Substitutions in a minibinder against a DUF1854 domain-containing protein

The target was a DUF1854 domain-containing protein.

Target sequence: MTLKTFIEKLNIVRPEEISICLDEEKNVLFLRYKNTLYQDVVPERPFPISYPEFVILKDSKGDDICSIKDIRKLDDKSRASLEKLLDTLYFIPKILKIIRLEATGDRFEWETETERGKRTFTTRGRRSILFLGNKMVITDTDDNLYQVEDIGALDEKSRKIIQSTF

Starting minibinder sequence: MSLDERLAEAIKKEIEIAKGKSPTKKAIEMLKGLFVVVEDLAERAEEEEDEERKEELERIAEELAELKEEYMEEVEEELAEEEERR

A model of the two together, with the target as the first chain:
Amino acid sequence: MTLKTFIEKLNIVRPEEISICLDEEKNVLFLRYKNTLYQDVVPERPFPISYPEFVILKDSKGDDICSIKDIRKLDDKSRASLEKLLDTLYFIPKILKIIRLEATGDRFEWETETERGKRTFTTRGRRSILFLGNKMVITDTDDNLYQVEDIGALDEKSRKIIQSTF
Amino acid sequence: MSLDERLAEAIKKEIEIAKGKSPTKKAIEMLKGLFVVVEDLAERAEEEEDEERKEELERIAEELAELKEEYMEEVEEELAEEEERR
């Protein structure tokens, strides 16, 4: 079986075909699908930034059980259970203020205040920064992710730093 | 730029960020998501009555399909290299 064939054999389910509960003790999921109760189910979000609504559910061996094209269409209980675990697994700290941003060659040195405290980090090149409307997602040289949830909501100094740099 | 063009650009950038980190497993999962997006755009294009909008959806779908094929080739090369190192 080629890689292409393997990828294209995705089992995309309709939202009404599944029910999801969080196993709070183990921090994994219960999944009811096709008259089977799967235990120790782990979600994966391949595009946590650009396509966060797409989720793959995996069994305890790491094999795909099914895929959900858009988790927002799940029933409220299933969606809430799934999102609670995903928020833990795919946490991206928010930058609240940019204190300083200096360019040296193709590198940028960031000094920021985040919801998890002060962070200083380095990014390389403009490709490390993803603009999605008024949101920014930043990948540092250690592959840590940071986000600016809304550039327009930042203080004046931070907005000017972004505008003058990019 | 339309929402669909912004999605395509965001996907391309997220893939670029992931490249060089090399967990082949992560790349395979991203290829699955990319396949879903390409199929969705193609289906929406077939249903679209506005010719200009239809052509836009087709262009975006083709662009992402090409990206998918290119990334798949890179992943296949990485898989072959990993086998040689074993």

All structures were computer models, and effects on binding were predicted from them rather than measured.

The first variant, with alanine in place of binder Val37 and leucine in place of Met72, was predicted to be harmful. Ala37 still lay against target Tyr51, and Leu72 against target Leu3 and Lys4. The binder even gained contacts, from Val36 to target Ile12 and from Glu43 to target Lys69, so the contacts did not explain the decline. The starting design remained the running best.

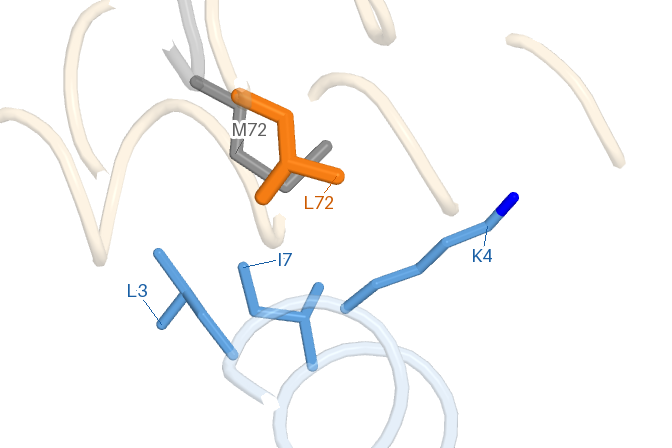
Leucine in place of binder Met72 is shown near target Leu3, Lys4 and Ile7, with the old side chain gray, the new one orange and target residues blue. Only one of the repeated predictions is pictured each time, with dashes for its possible hydrogen bonds; the text goes by what most predictions agree on, which may be fewer bonds.

Tyrosine in place of binder Asp40, with isoleucine in place of Lys68, was predicted to be severely damaging. Asp40 had formed a salt bridge with target Lys69, and Lys68 with target Glu8. Neither uncharged replacement could keep such a pairing, which may be why the variant could not be placed reliably on the target.

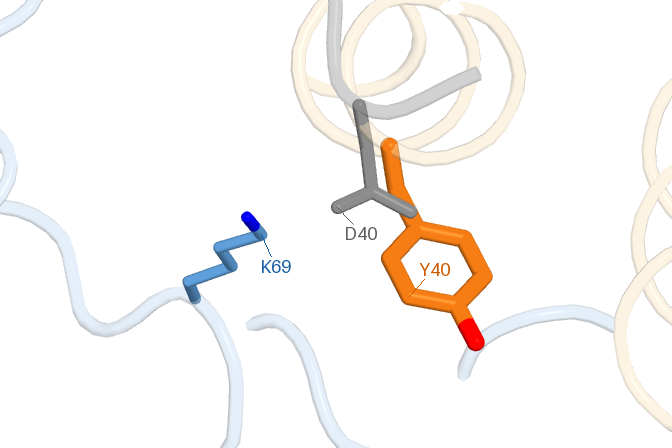
Tyrosine in place of binder Asp40 is overlaid on the earlier pose beside target Lys69.

Glutamine in place of binder Arg6 and arginine in place of Ile17 were together predicted to be beneficial. Neither original residue, both in the first helix, had touched the target consistently. Gln6 now rested against target Leu132 and hydrogen-bonded to the backbone of Gly133, while binder Arg17 formed a salt bridge with target Asp143. These polar links probably outweighed the lost contact between binder Lys13 and target Leu130. This variant became the running best.

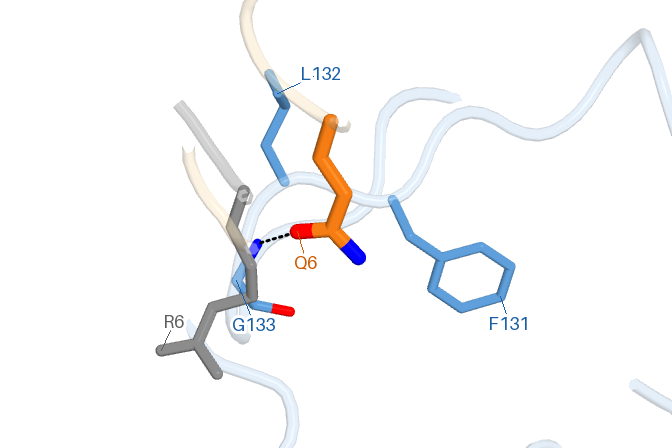
Glutamine in place of binder Arg6 is shown with target Phe131, Leu132 and Gly133.

With isoleucine in place of binder Leu7 and glycine in place of Ala10, the next variant was predicted to be advantageous. Leu7 had pressed against target Ser50, whereas Ile7 only grazed it, along with target Tyr51 and Leu132. Binder position 10 gave up its packing against target Ser50, Leu130 and Leu132, but the binder backbone at Gly10 and Ile11 now hydrogen-bonded to that serine. Binder Leu34 also reached target Phe47. Removing the alanine methyl group may have let the helix settle closer, although neither substitution was tested alone. Both were carried forward into the running best.

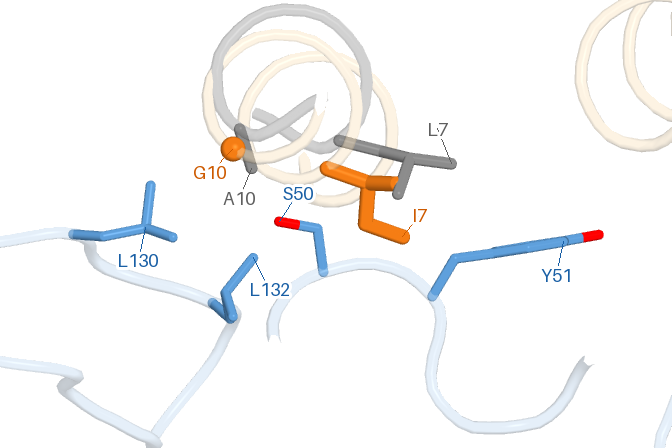
Glycine in place of binder Ala10 and isoleucine in place of Leu7 are shown with target Ser50, Tyr51, Leu130 and Leu132.

Serine in place of binder Glu14, combined with tryptophan in place of Lys32, was predicted to be highly deleterious. Glu14, in the first helix, had lain against target Phe47 and Ile49, hydrogen-bonding to the backbone of Ile49 and Ser50 and to the Ser50 side chain. In the second helix, binder Lys32 had run along target Ile7, Leu10 and Ile56 and formed a salt bridge with Asp64. No dependable complex emerged, perhaps because serine was too short for those hydrogen bonds or tryptophan too broad for the lysine's site.

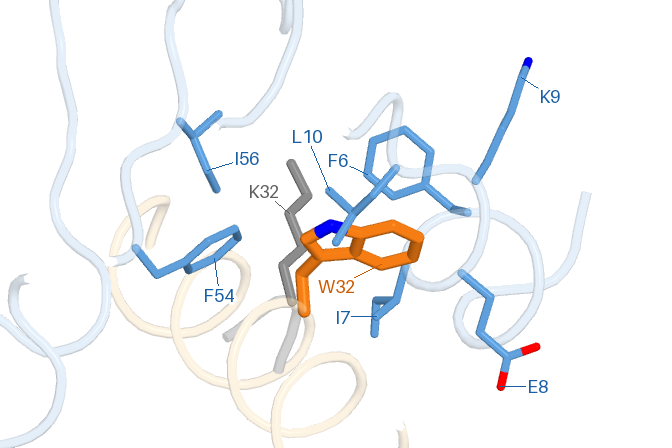
Tryptophan in place of binder Lys32 is overlaid on the earlier pose near target Ile7, Leu10 and Ile56.

A variant carrying glutamate in place of binder Ile11 and histidine in place of Arg17 was predicted to be very harmful, and its position on the target was uncertain. Ile11 had covered target Phe47, a nonpolar surface likely to disfavor a carboxylate. Histidine, shorter than arginine and mostly uncharged, probably could not maintain the contacts with target Asp143 and Leu145.

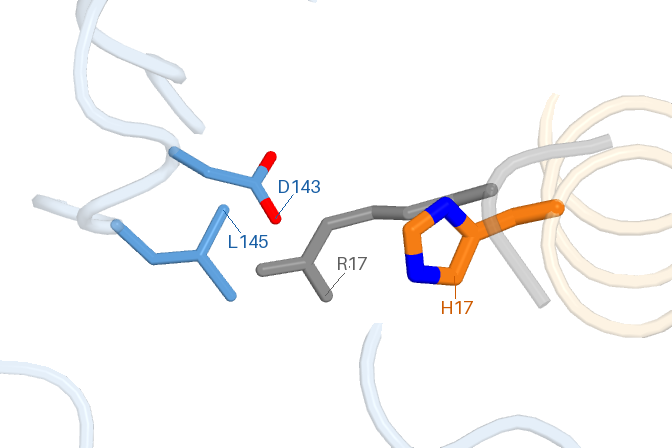
Histidine in place of binder Arg17 is overlaid on the earlier pose beside target Asp143 and Leu145.

Glutamine in place of both Glu9 and Val36 of the binder was predicted to be strongly damaging. Glu9 had only brushed target Leu130, while Val36 had sat against target Phe54. A longer, polar side chain beside that ring seemed the likelier cause, but there was no reliable structure to confirm it.

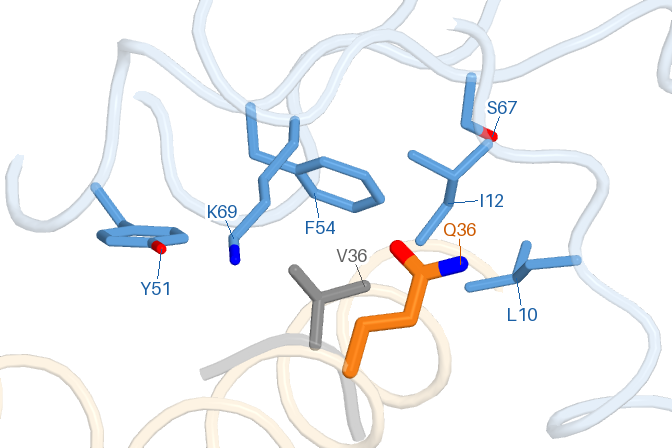
Glutamine in place of binder Val36 is overlaid on the earlier pose near target Tyr51, Phe54 and Lys69.

Aspartate in place of binder Lys13 and isoleucine in place of Glu14 made a variant predicted to be severely deleterious. Lys13 had hydrogen-bonded to the backbone of target Arg127. Aspartate cannot donate such a bond, and isoleucine has no polar side chain to offer target Ile49 and Ser50, so either change might explain why no convincing complex was found.

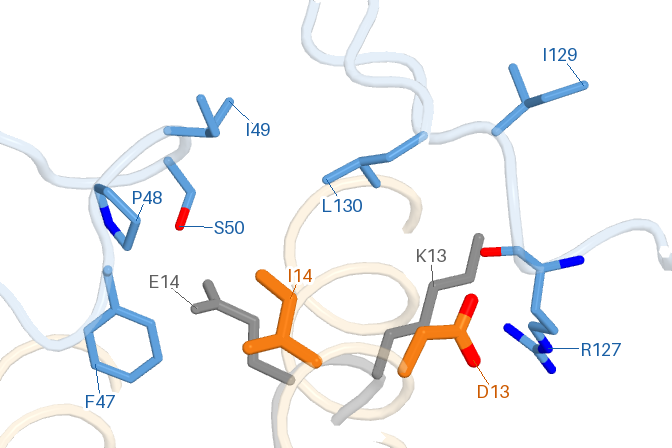
Isoleucine in place of binder Glu14 and aspartate in place of Lys13 are shown with target Phe47, Ile49, Ser50 and Arg127.

The pairing of aspartate in place of binder Gln6 with leucine in place of Glu29 was predicted to be neutral. Asp6 kept the glutamine's contacts with target Phe131, Leu132 and Gly133. Binder Leu29 lay against target Glu44 and Pro46, giving up a salt bridge with Lys58 but also removing a negative charge from beside Glu44 and Asp64. These effects may have cancelled, and the running best was unchanged.

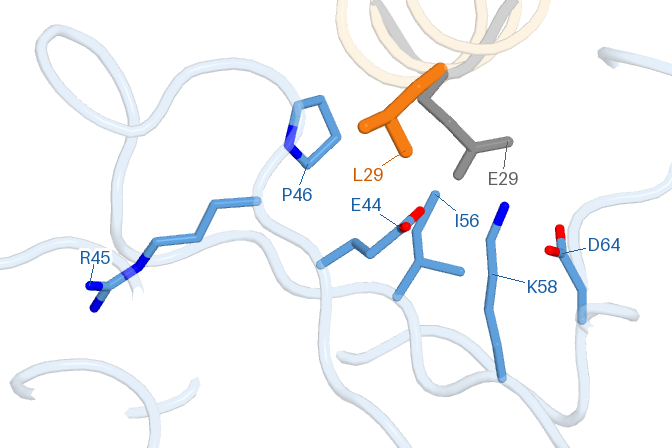
Leucine in place of binder Glu29 is shown with target Glu44, Pro46, Lys58 and Asp64.

Methionine in place of binder Glu14, together with tryptophan in place of Leu34, was predicted to be highly damaging and left the binding arrangement unresolved. Both original residues had touched target Phe47. Methionine has roughly glutamate's reach but presumably could not replace its hydrogen bonds, and tryptophan may have crowded the phenylalanine.

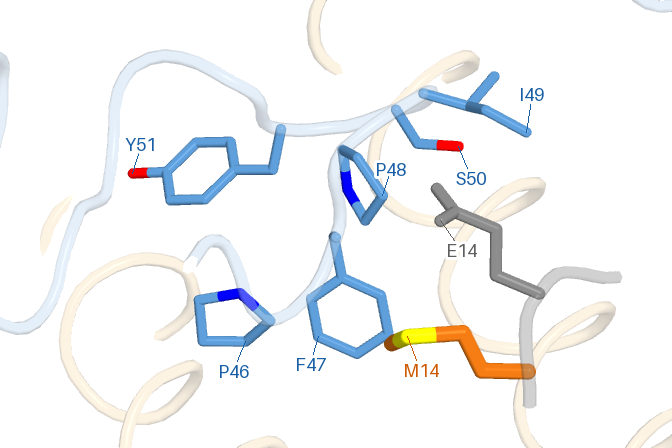
Methionine in place of binder Glu14 is overlaid on the earlier pose near target Phe47, Ile49 and Ser50.

Next, tryptophan in place of binder Lys32 and arginine in place of Phe35 were predicted to be severely harmful. Phe35 had leaned on target Glu8, with which arginine might in principle have paired, yet no trustworthy complex resulted. Added bulk at binder position 32 and loss of the salt bridge to target Asp64 were again plausible causes, though the arginine could also have contributed.

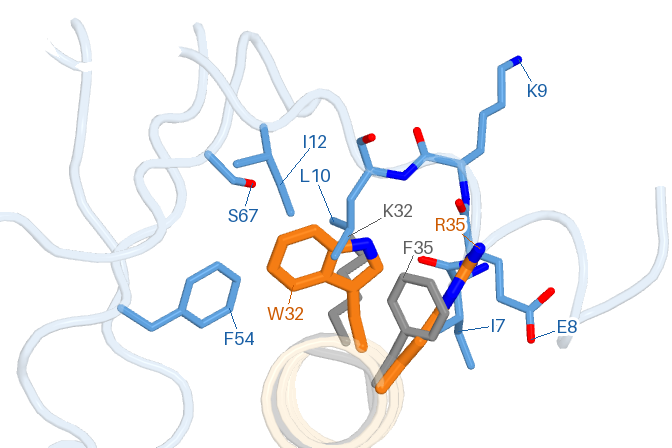
Tryptophan in place of binder Lys32 and arginine in place of Phe35 are overlaid on the earlier pose near target Ile7, Glu8 and Leu10.

Arginine in place of binder Lys21, with aspartate in place of Glu29, was predicted to be tolerated, with no clear gain. Arg21, in a loop, retained the salt bridge to target Asp143. Binder Asp29 still paired with target Lys58 and stayed near the like charges of Glu44 and Asp64, now also touching Ile56. Conserving the charges apparently conserved the main interactions. Neither substitution was carried forward.

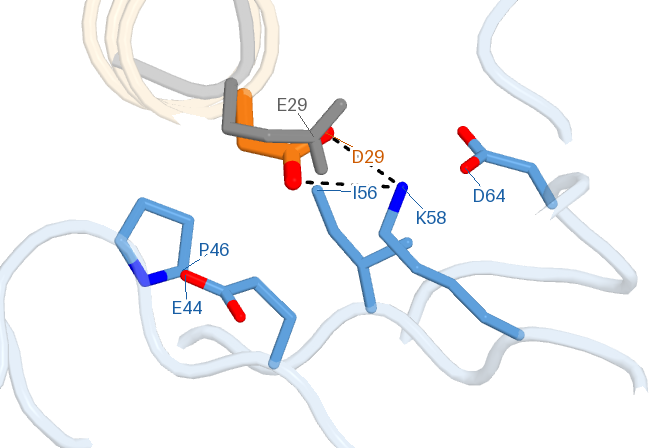
Aspartate in place of binder Glu29 is shown with target Glu44, Ile56, Lys58 and Asp64.

Restoring leucine in place of binder Ile7 while putting valine in place of Arg17 was predicted to be deleterious. Leu7 made fuller contact with target Tyr51, but Val17 lost the arginine's salt bridge and hydrogen bond to target Asp143 and its packing against Leu145. Binder Leu3 and Gln6 also ceased to press on target Leu132. The missing arginine was a likely, though not isolated, cause, and the running best stood.

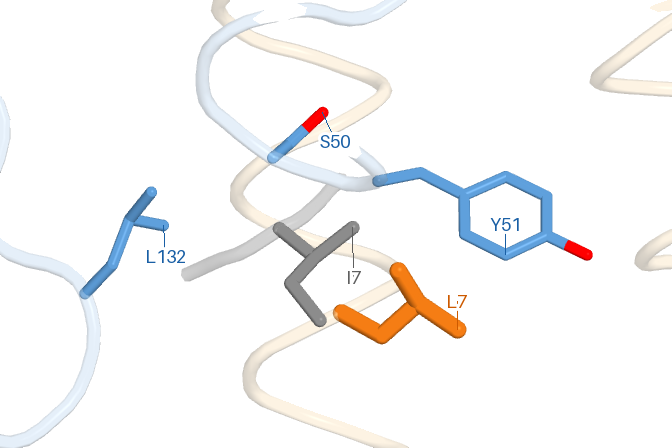
Leucine in place of binder Ile7 is shown with target Ser50, Tyr51 and Leu132.

Tyrosine in place of binder Glu14 and methionine in place of Leu79 were predicted to be very damaging, with no well-defined placement on the target. Leu79, in the third helix, had scarcely reached target Leu3. The more probable cause was therefore the exchange of a carboxylate for a bulky ring beside target Ile49 and Ser50.

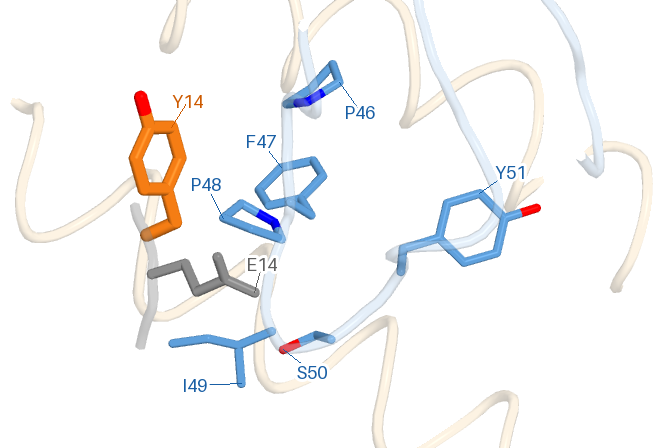
Tyrosine in place of binder Glu14 is overlaid on the earlier pose near target Phe47, Ile49 and Ser50.

A variant with proline in place of binder Glu14 and asparagine in place of Glu43 was predicted to be strongly deleterious. Proline could not supply the hydrogen bonds to target Ile49 and Ser50 and may have distorted the first helix. Asparagine lacked the charge with which Glu43 had engaged target Lys69. The modelled complex was too uncertain to separate these effects.

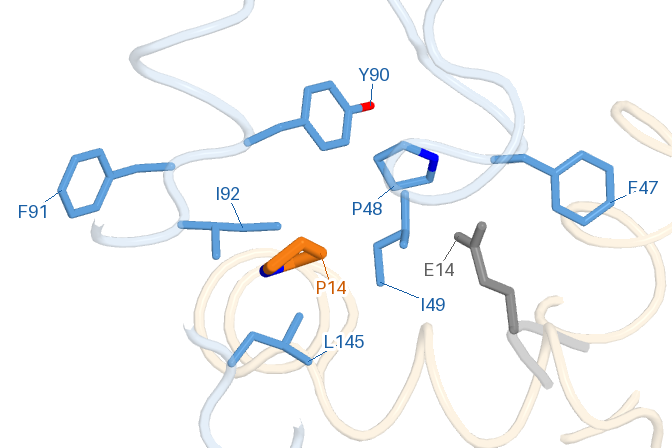
Proline in place of binder Glu14 is overlaid on the earlier pose near target Phe47, Pro48 and Ile49.

Lysine in place of binder Glu14, accompanied by asparagine in place of Asp40, was predicted to be highly harmful. Lys14 kept only the contact with target Phe47. Binder Asn40 still touched target Lys69 but traded its salt bridge for a hydrogen bond to target Tyr51. Despite some new packing elsewhere, the hydrogen bonds from binder Gly10 to target Ser50 and from binder Gln6 to target Gly133 disappeared, suggesting a disturbance along the first helix.

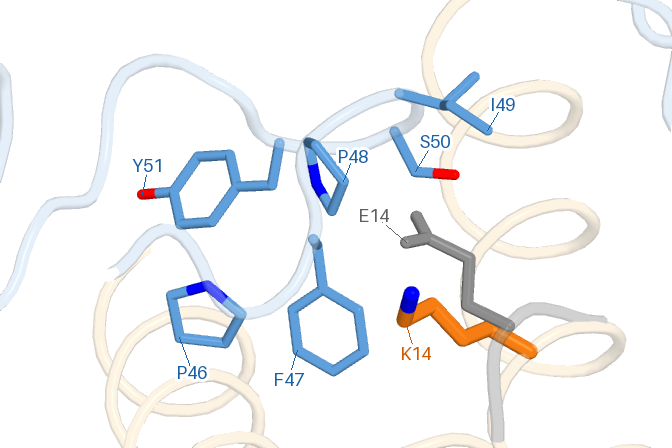
Lysine in place of binder Glu14 is shown with target Phe47, Ile49, Ser50 and Tyr51.

Valine in place of binder Glu14 and histidine in place of Phe35 were jointly predicted to be severely damaging, and no credible binding mode was found. Short, nonpolar valine presumably left target Ile49 and Ser50 without their hydrogen-bonding partner, while histidine may have altered the packing against target Glu8.

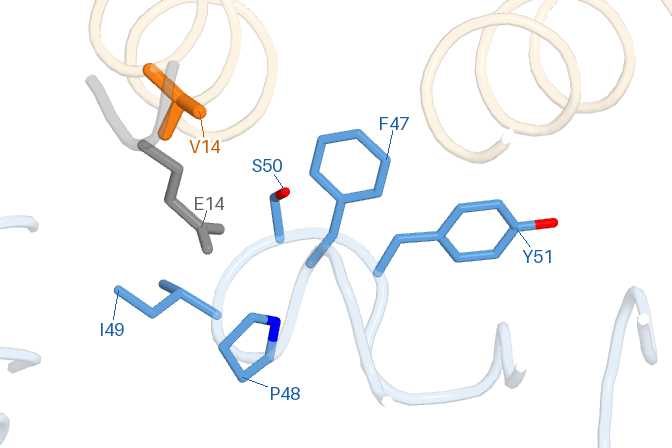
Valine in place of binder Glu14 is shown with target Phe47, Ile49 and Ser50.

With leucine in place of binder Glu14 and glutamate in place of Gly33, the effect was predicted to be very deleterious. Leucine lacked the carboxylate that had engaged target Ile49 and Ser50. Binder Gly33 had just skimmed target Pro46, Phe47 and Phe54, where a larger, charged residue would probably fit poorly. The variant could not be positioned with any certainty.

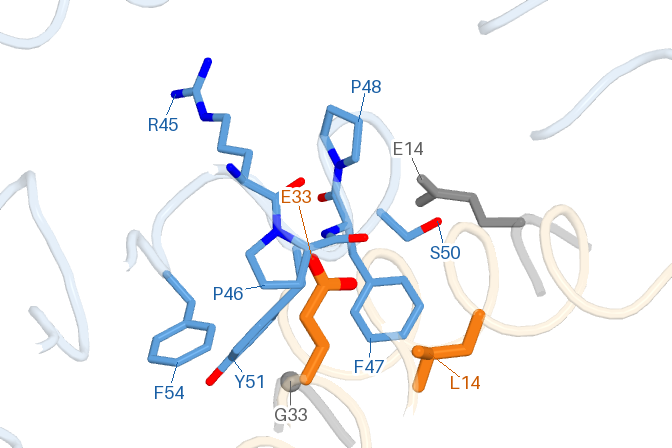
Leucine in place of binder Glu14 and glutamate in place of Gly33 are overlaid on the earlier pose near target Pro46, Phe47, Ser50 and Phe54.

The best design overall carried glutamine in place of Arg6, isoleucine in place of Leu7, glycine in place of Ala10 and arginine in place of Ile17. Together these substitutions were predicted to be beneficial relative to the start, and the interface was modelled with confidence.

Final minibinder sequence: MSLDEQIAEGIKKEIERAKGKSPTKKAIEMLKGLFVVVEDLAERAEEEEDEERKEELERIAEELAELKEEYMEEVEEELAEEEERR

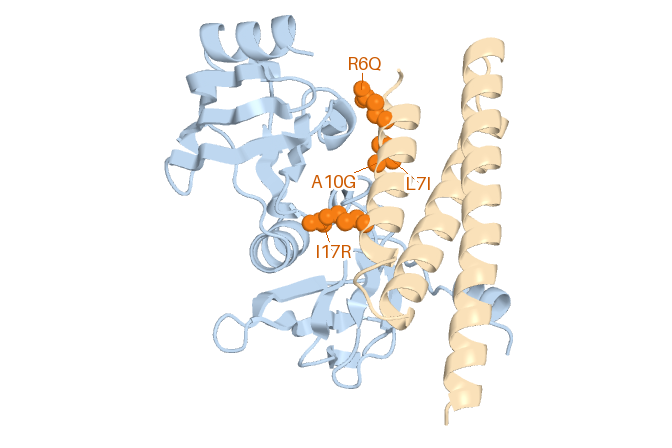
The whole final complex is shown with the target pale blue, the binder pale orange and the side chains that differ from the start as orange spheres.

The predictions favored a first helix held closely against target residues 47 to 50. On the binder, this meant glutamate at position 14 to hydrogen-bond with target Ile49 and Ser50, glycine at 10 together with isoleucine at 7, and nonpolar side chains at 11, 15, 30 and 34 around target Phe47. Positive residues at binder positions 17 and 21 suited target Asp143, and either glutamine or aspartate at position 6 reached the backbone of target Gly133. In the second helix, the favored binder kept Lys32 between the target's hydrophobic residues and Asp64, valines at 36 and 37 against target Phe54 and Tyr51, and acidic residues at 40 and 43 facing target Lys69. Position 29 was more permissive, accepting leucine or aspartate.

Because substitutions always came in pairs, each single-position preference remained an inference. The most consistent was to retain binder Glu14, since every variant lacking it was predicted to bind far less well. The predictions also argued against shortening binder Arg17, removing the charge at position 40, putting tryptophan at 32 or 34, and introducing polar or charged side chains at 11, 33 or 36, where the binder met the target's aromatic rings.